# A minibinder on the helix and sheet of a ribonuclease P protein

The starting design was a helical minibinder of 92 residues, modelled against the protein component of ribonuclease P from an unclassified Armatimonadota bacterium, possibly a single domain of it.

Target sequence: MLPSASRLKHKSGFAAVYAKGRSCATDLVVVYASRNRTSITRIGFSVSRKVGRAVERNRTKRVLREAMRRMLAELAGGYDLVVIARPPAANASFSDIRASLRTLLRRSGVLKGGRDS

Starting binder: MAEEALEFFRDMLEKSGNDPEALRLAKVVFKIILEIQQPEESPNGPKPEDIVDSLEDFTPDELFEVLKGRIKKIFENPEYAKELKKKLKEAQ

Co-folded model of the target and the binder:
Amino acid sequence: MLPSASRLKHKSGFAAVYAKGRSCATDLVVVYASRNRTSITRIGFSVSRKVGRAVERNRTKRVLREAMRRMLAELAGGYDLVVIARPPAANASFSDIRASLRTLLRRSGVLKGGRDS
Amino acid sequence: MAEEALEFFRDMLEKSGNDPEALRLAKVVFKIILEIQQPEESPNGPKPEDIVDSLEDFTPDELFEVLKGRIKKIFENPEYAKELKKKLKEAQ
Repeated sequence: MLPSASRLKHKSGFAAVYAKGRSCATDLVVVYASRNRTSITRIGFSVSRKVGRAVERNRTKRVLREAMRRMLAELAGGYDLVVIARPPAANASFSDIRASLRTLLRRSGVLKGGRDS
Repeated sequence: MAEEALEFFRDMLEKSGNDPEALRLAKVVFKIILEIQQPEESPNGPKPEDIVDSLEDFTPDELFEVLKGRIKKIFENPEYAKELKKKLKEAQ
């Protein structure tokens, strides 16, 4: 579970990310990323209604949340992120979702830049 | 100018008369902006449809805030601003 300080909770936070952020996607997930003015990275989640019924959407959201929780230590601070599940994510393995998210986070510049790359 | 474009979109959203029409207009404008700011050739690139369900619960005022941020960014680049005006005229 994400710590409370790492959660993007309100529509206004989502709106701000959609208004200013950059986005990238795989066939499974989309990441919108925007700089914020704090040292903390916050993460919000959205699951399309096309994913399925409430149970399926909640399961998919939990999978996204867990994948991001496991990567928290690898994220640079100071970003507001919105992670969106596309319909195929509902049937994707945790491993595939995590790989997609890592790819998108790297492309967005949100992963701590290892040595210099 | 950004202020003139913003007033135009506020007016459009207010005249839509309901949330579904405002959402439809917001999606069109957002798609045009994405095509200008992030031209992706990948078939899996970002699309306005990715956020549509997230926006369905937004009021017209909240949709305007999303568009406002995007439009202001566009107008920081004169070439993007010119392209936005052109594409919006064509979409009428």

The binder lay across a short target helix and the neighbouring strands. Its helix 3 set Ile51 against target Tyr18 and Tyr32, while Asp50 and Glu56 formed salt bridges with target Arg86 and Arg49. On one side, the binder loop carrying Pro46 covered target Ser23 to Ala25. On the other, binder Phe58 and helix 4 met the target helix running from Lys11 to Lys20.

All structures here, and every gain, loss or tie, were estimated by computation rather than measured. Each trial was built on and compared with the incumbent, the best design up to that point.

## Helix 3 and the Phe58 region

Trial 1 combined I51V with E62Q and was predicted to be neutral. Valine, although smaller than isoleucine, still reached target Tyr18 and Tyr32. Gln62 stayed against target Lys11 but, being uncharged, gave up the salt bridge. Neither the extra carbon nor that ion pair appeared essential, and the incumbent stayed.

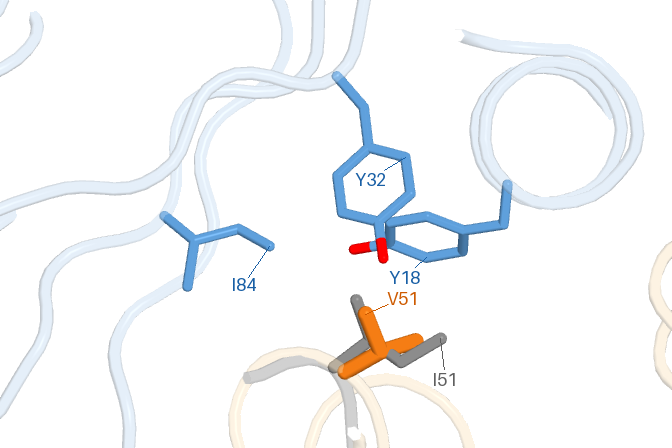
I51V beside target Tyr18, Tyr32 and Ile84, with the old side chain gray, the new one orange and target residues blue. Dashes in these pictures mark polar contacts in a single prediction; the text follows the consensus of the predictions, so the two can differ.

With F58A and E62Q, trial 2 ranked far worse. The variant could not be placed reliably on the target. Phe58 had rested against target Lys11 and Ala15, and alanine has no ring to cover that surface. Since E62Q had been tolerated in trial 1, suspicion fell on F58A, though it was not tested alone.

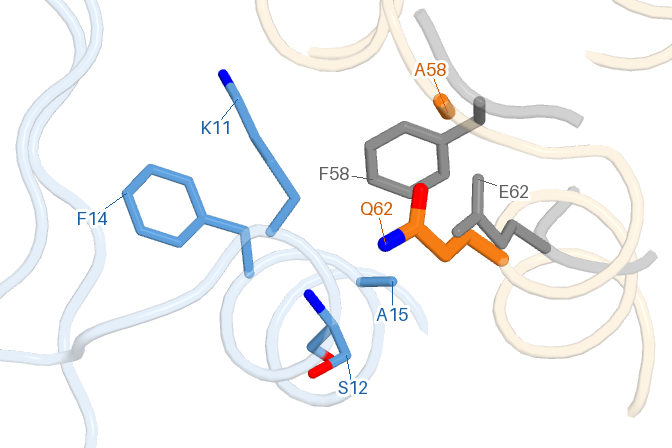
E62Q and F58A with target Lys11, Ser12, Phe14 and Ala15.

Trial 3, carrying D50G, D53A and F58D, underperformed severely in silico. Its binding mode was uncertain. The substitutions removed the carboxylate paired with target Arg86, the side chain that hydrogen-bonded to target Ser48 and the Arg49 backbone, and the ring at position 58. Any of these losses could have mattered.

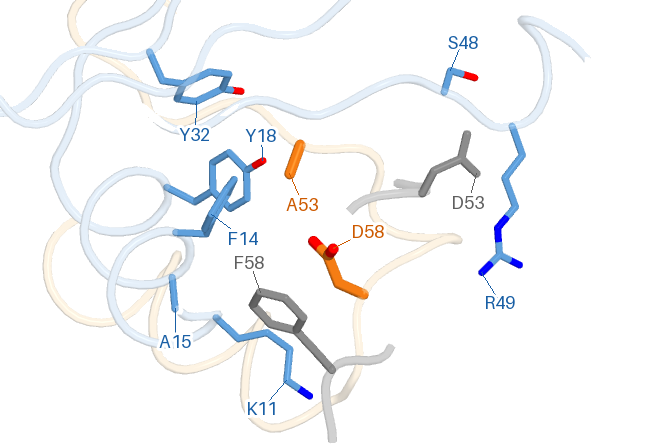
D53A and F58D, overlaid on the earlier design's pose, with target Lys11, Phe14, Ala15, Tyr18, Tyr32, Ser48 and Arg49.

Predicted binding was stronger in trial 4, which paired I51V with S54D. Val51 kept both target tyrosines. Asp54 retained serine's hydrogen bond to target Tyr18 and added one to target Ser46, as suits a carboxylate that can accept bonds from separate hydroxyls. Binder Phe58 also reached target Phe14, while Glu62 lost its salt bridge. Trial 1 made S54D the likelier source of the gain, without isolating it. Both substitutions entered the incumbent.

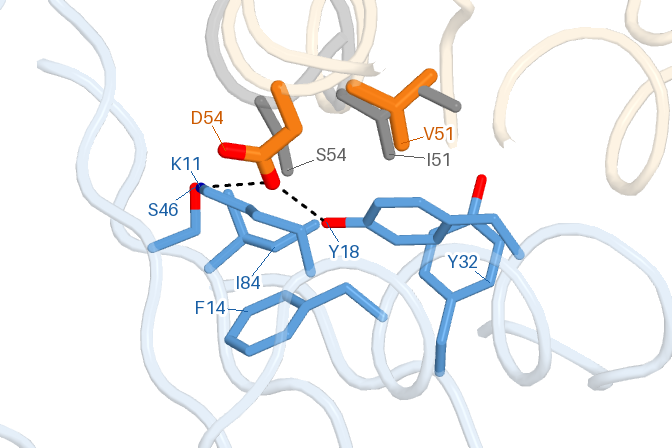
S54D and I51V among target Lys11, Phe14, Tyr18, Tyr32, Ser46 and Ile84.

## The Pro46 loop and the tyrosine patch

N44G and E62N left the ranking about level in trial 5 and were not kept. Gly44 lost the contact with target Asp27 but preserved the hydrogen bond to target Arg86, which came from the binder backbone and needed no side chain. The shorter Asn62 touched only target Ala15, where glutamate had also reached Lys11 and Ser12. Both positions seemed forgiving.

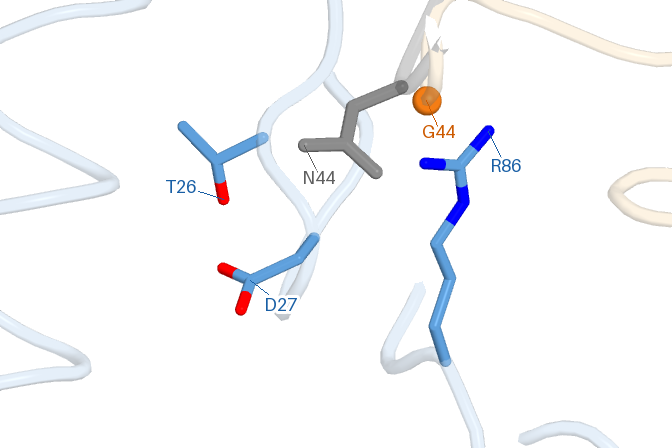
N44G near target Thr26, Asp27 and Arg86.

Trial 6 introduced V51S and K73R and was predicted to be strongly deleterious. Ser51 still met target Tyr18 but lost Tyr32. Arg73 kept lysine's hydrogen bond to the target Lys20 backbone and added contact with that residue. The likelier cost was therefore a small polar side chain on an aromatic patch, although the substitutions were not separated.

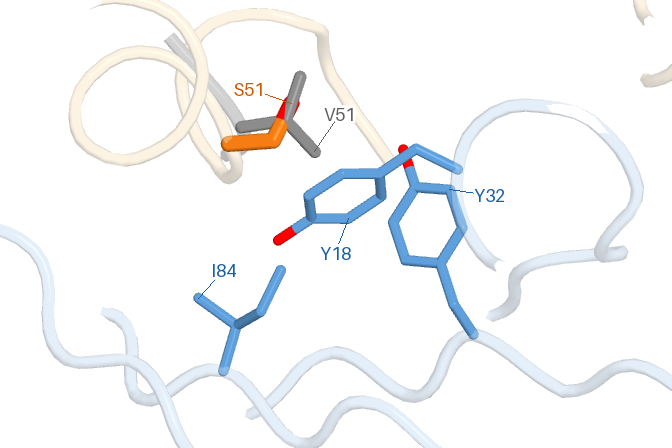
V51S facing target Tyr18, Tyr32 and Ile84.

In trial 7, D53Y, D54Y and R70F ranked far below the incumbent. No dependable complex emerged. Asp53 had hydrogen-bonded to the target Arg49 backbone, Asp54 to target Tyr18 and Ser46, and Arg70 to the backbone of target Tyr18 and Gly21. Bulky rings may have crowded these polar sites, and phenylalanine's side chain cannot donate arginine's hydrogen bonds.

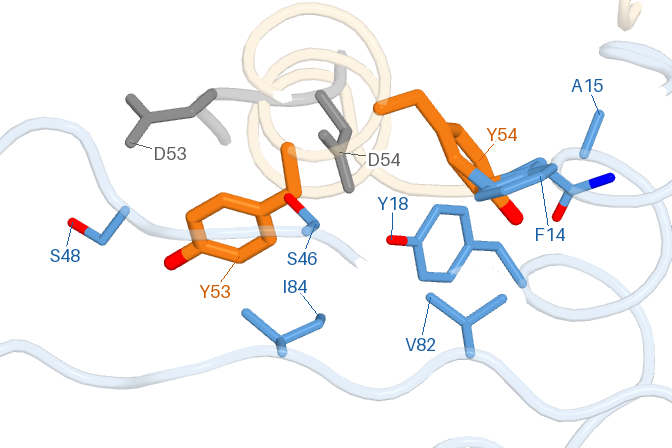
D54Y and D53Y with target Phe14, Ala15, Tyr18, Ser46, Ser48, Val82 and Ile84.

Predicted binding was much weaker for trial 8, with P46Q, K47S and V51R. The model offered no trustworthy placement. Pro46 had fitted against target Ser23, Cys24 and Ala25, whereas Lys47 had only grazed target Arg86. Losing proline may have loosened the loop, and arginine at 51 would have brought a long, charged group to the tyrosine patch.

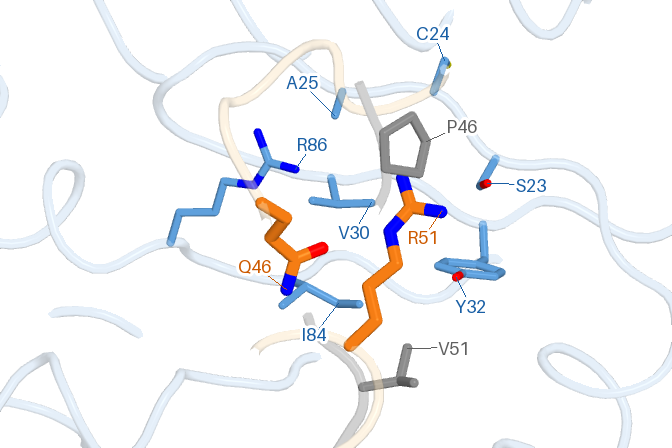
P46Q and V51R, superimposed on the earlier design's pose, with target Ser23, Cys24, Ala25, Val30, Tyr32, Ile84 and Arg86.

## The polar rim and the aromatic centre

Trial 9 made Q38N, D50E and E62Q, and it ranked worse. The shorter Asn38 lost the hydrogen bond to target Ser23. The longer Glu50 kept the salt bridge with target Arg86 but left Val30, and Gln62 touched only target Lys11. Each substitution was conservative, so side-chain reach may have mattered, though no single one could be blamed.

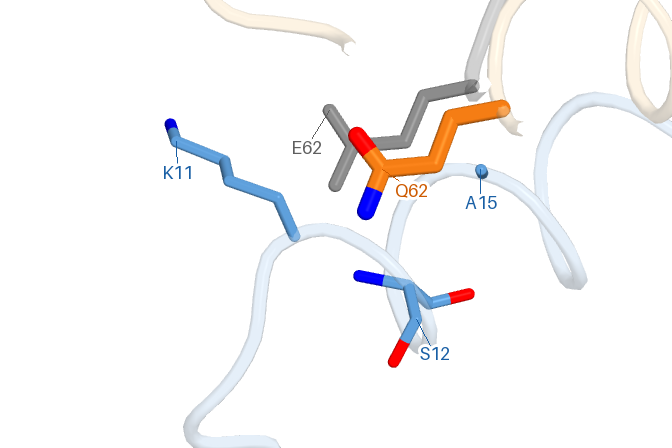
E62Q next to target Lys11, Ser12 and Ala15.

V51W with F58V underperformed by a wide margin in silico in trial 10. Trp51 contacted both target tyrosines and even hydrogen-bonded to Tyr32. Val58, however, met only target Lys11 and Ser12, abandoning Phe14, Ala15 and Tyr18. The binder shifted, and its Asp53 and Asp57 lost their polar links to target Arg49. Enlarging one central side chain while shrinking the other apparently spoiled the fit.

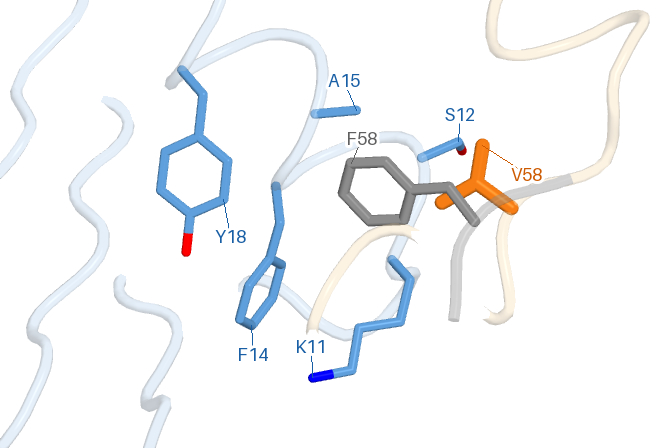
F58V with target Lys11, Ser12, Phe14, Ala15 and Tyr18.

For trial 11, D53G, E56Q and E62Y were predicted to be highly deleterious. The binder's position was unresolved, so new contacts could not be read. Asp53 and Glu56 had both engaged target Arg49, and removing their charges plausibly weakened that attachment. Glycine may also have destabilized helix 3, and tyrosine added bulk beside target Lys11 and Ser12.

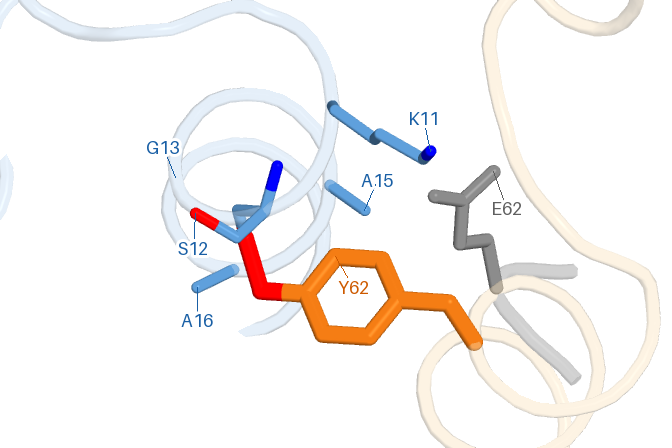
E62Y alongside target Lys11, Ser12, Gly13, Ala15 and Ala16.

## The scaffold and the face toward the target helix

Trial 12, V28T with L55F, outperformed the incumbent in silico and replaced it. Neither position made sustained contact with the target before or after, although Leu55 had touched target Tyr18 in the starting design. Binder Arg70 regained a hydrogen bond to the target Ala19 backbone. An adjustment within the binder was possible, but the contacts did not establish the cause.

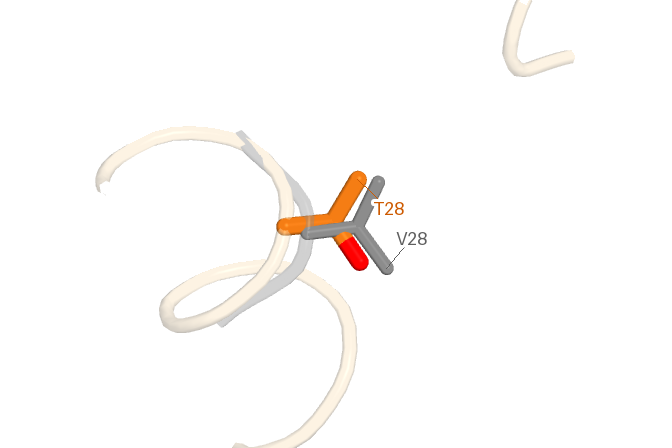
V28T, with no target residue near enough to be drawn.

A5T, E62Q and K85L together ranked better in trial 13, and all were carried forward. Positions 5 and 85 stayed clear of the target. Gln62 lay against target Lys11, Ser12 and Ala15 as glutamate had, but without the hydrogen bond to the Ser12 backbone. Binder Asp57 also lost its salt bridge with target Arg49, and Arg70 its bond to Ala19. These contacts did not explain the gain.

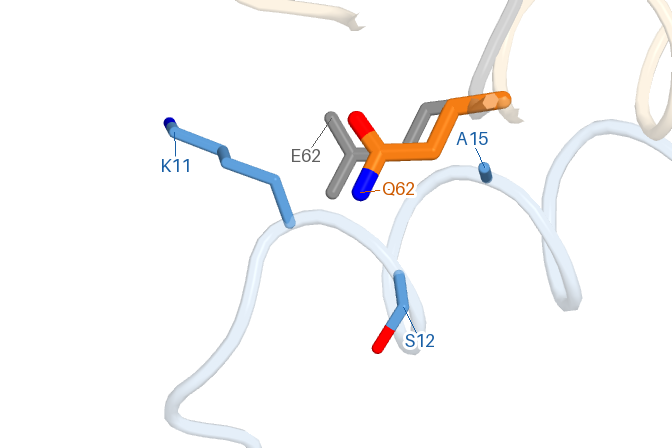
E62Q against target Lys11, Ser12 and Ala15.

After P46R and R70V in trial 14, predicted binding was far weaker. No convincing arrangement was found for the complex. Arginine replaced the compact proline ring on target Ser23 to Ala25, near the positively charged Arg86. Valine could not supply Arg70's hydrogen bonds to the target backbone at Tyr18 and Gly21. Either change could have unseated the binder.

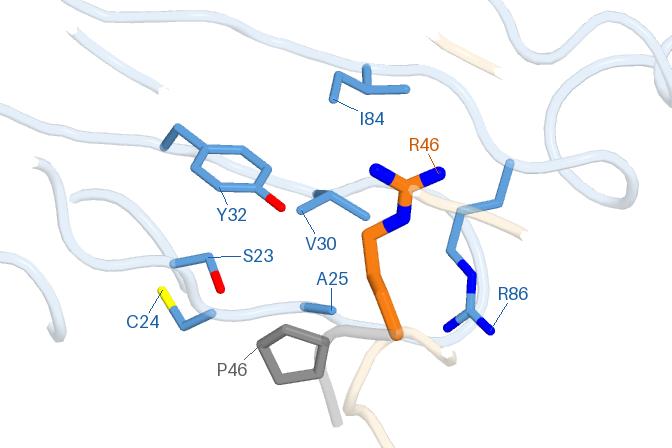
P46R with target Ser23, Cys24, Ala25, Val30, Tyr32, Ile84 and Arg86.

The binder substitutions N18S, T59S and I71T were predicted to be neutral in trial 15. None of these positions engaged the target consistently in either form, which fitted the lack of effect. The incumbent was retained.

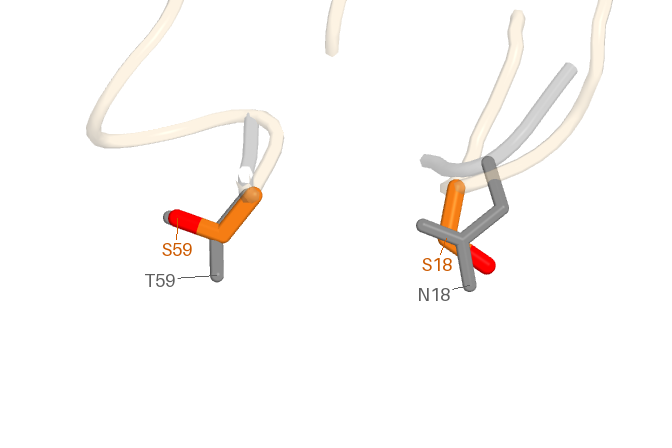
N18S and T59S, with no target residue close enough to appear.

Trial 16 brought F30L and F58W and ranked much worse. Binder Leu30 lost phenylalanine's faint contact with target Tyr18 and Tyr32. Trp58 touched the same target residues as Phe58, namely Lys11, Phe14, Ala15 and Tyr18, but binder Asp54 lost its hydrogen bond and contact with Tyr18. The larger ring may have displaced helix 3, or Leu30 may have supported it less well.

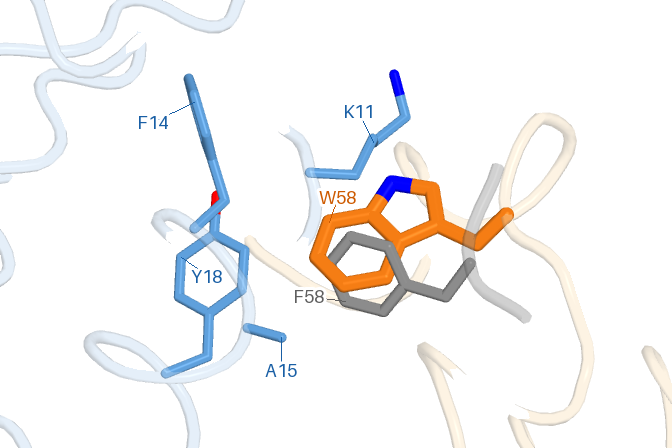
F58W among target Lys11, Phe14, Ala15 and Tyr18.

## The interface as a whole

The best design was that of trial 13, carrying A5T, V28T, I51V, S54D, L55F, E62Q and K85L. It ranked far better than the start, and its interface was predicted with confidence.

Final binder: MAEETLEFFRDMLEKSGNDPEALRLAKTVFKIILEIQQPEESPNGPKPEDVVDDFEDFTPDQLFEVLKGRIKKIFENPEYAKELLKKLKEAQ

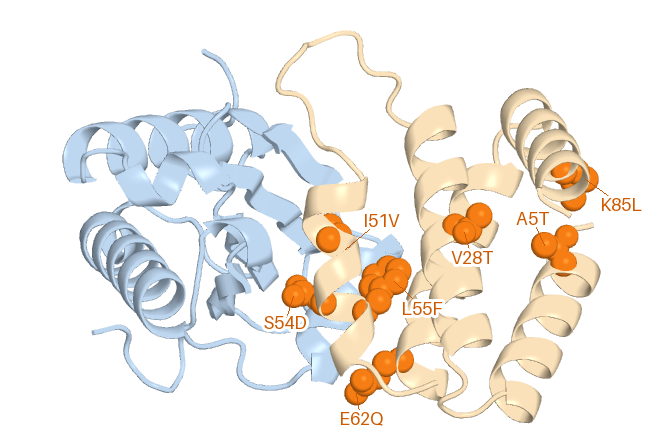
The final complex, with the target pale blue, the binder pale orange and side chains that differ from the start as orange spheres.

Because substitutions were always tested in groups, the preferences of individual positions remain inferences. At the centre, the predictions favor a medium-sized hydrophobic residue, valine or isoleucine, at binder position 51 against target Tyr18 and Tyr32. They also favor phenylalanine at 58 against target Lys11, Phe14, Ala15 and Tyr18. Every variant with serine, arginine or tryptophan at 51, or any replacement at 58, ranked far worse.

Around that centre, the predictions favor acidic binder residues: Asp54 for the hydroxyls of target Tyr18 and Ser46, Asp50 for Arg86, and Asp53 and Glu56 beside Arg49. At the edges, they favor keeping Pro46 on the target strand, Gln38 within reach of target Ser23, and Arg70 bonded to the target backbone. Positions 44 and 62 appeared more tolerant, and 62 needed no charge. The changes to avoid, on these predictions, are stripping the acids from helix 3, putting bulky rings at its polar sites, and replacing Pro46 or Arg70.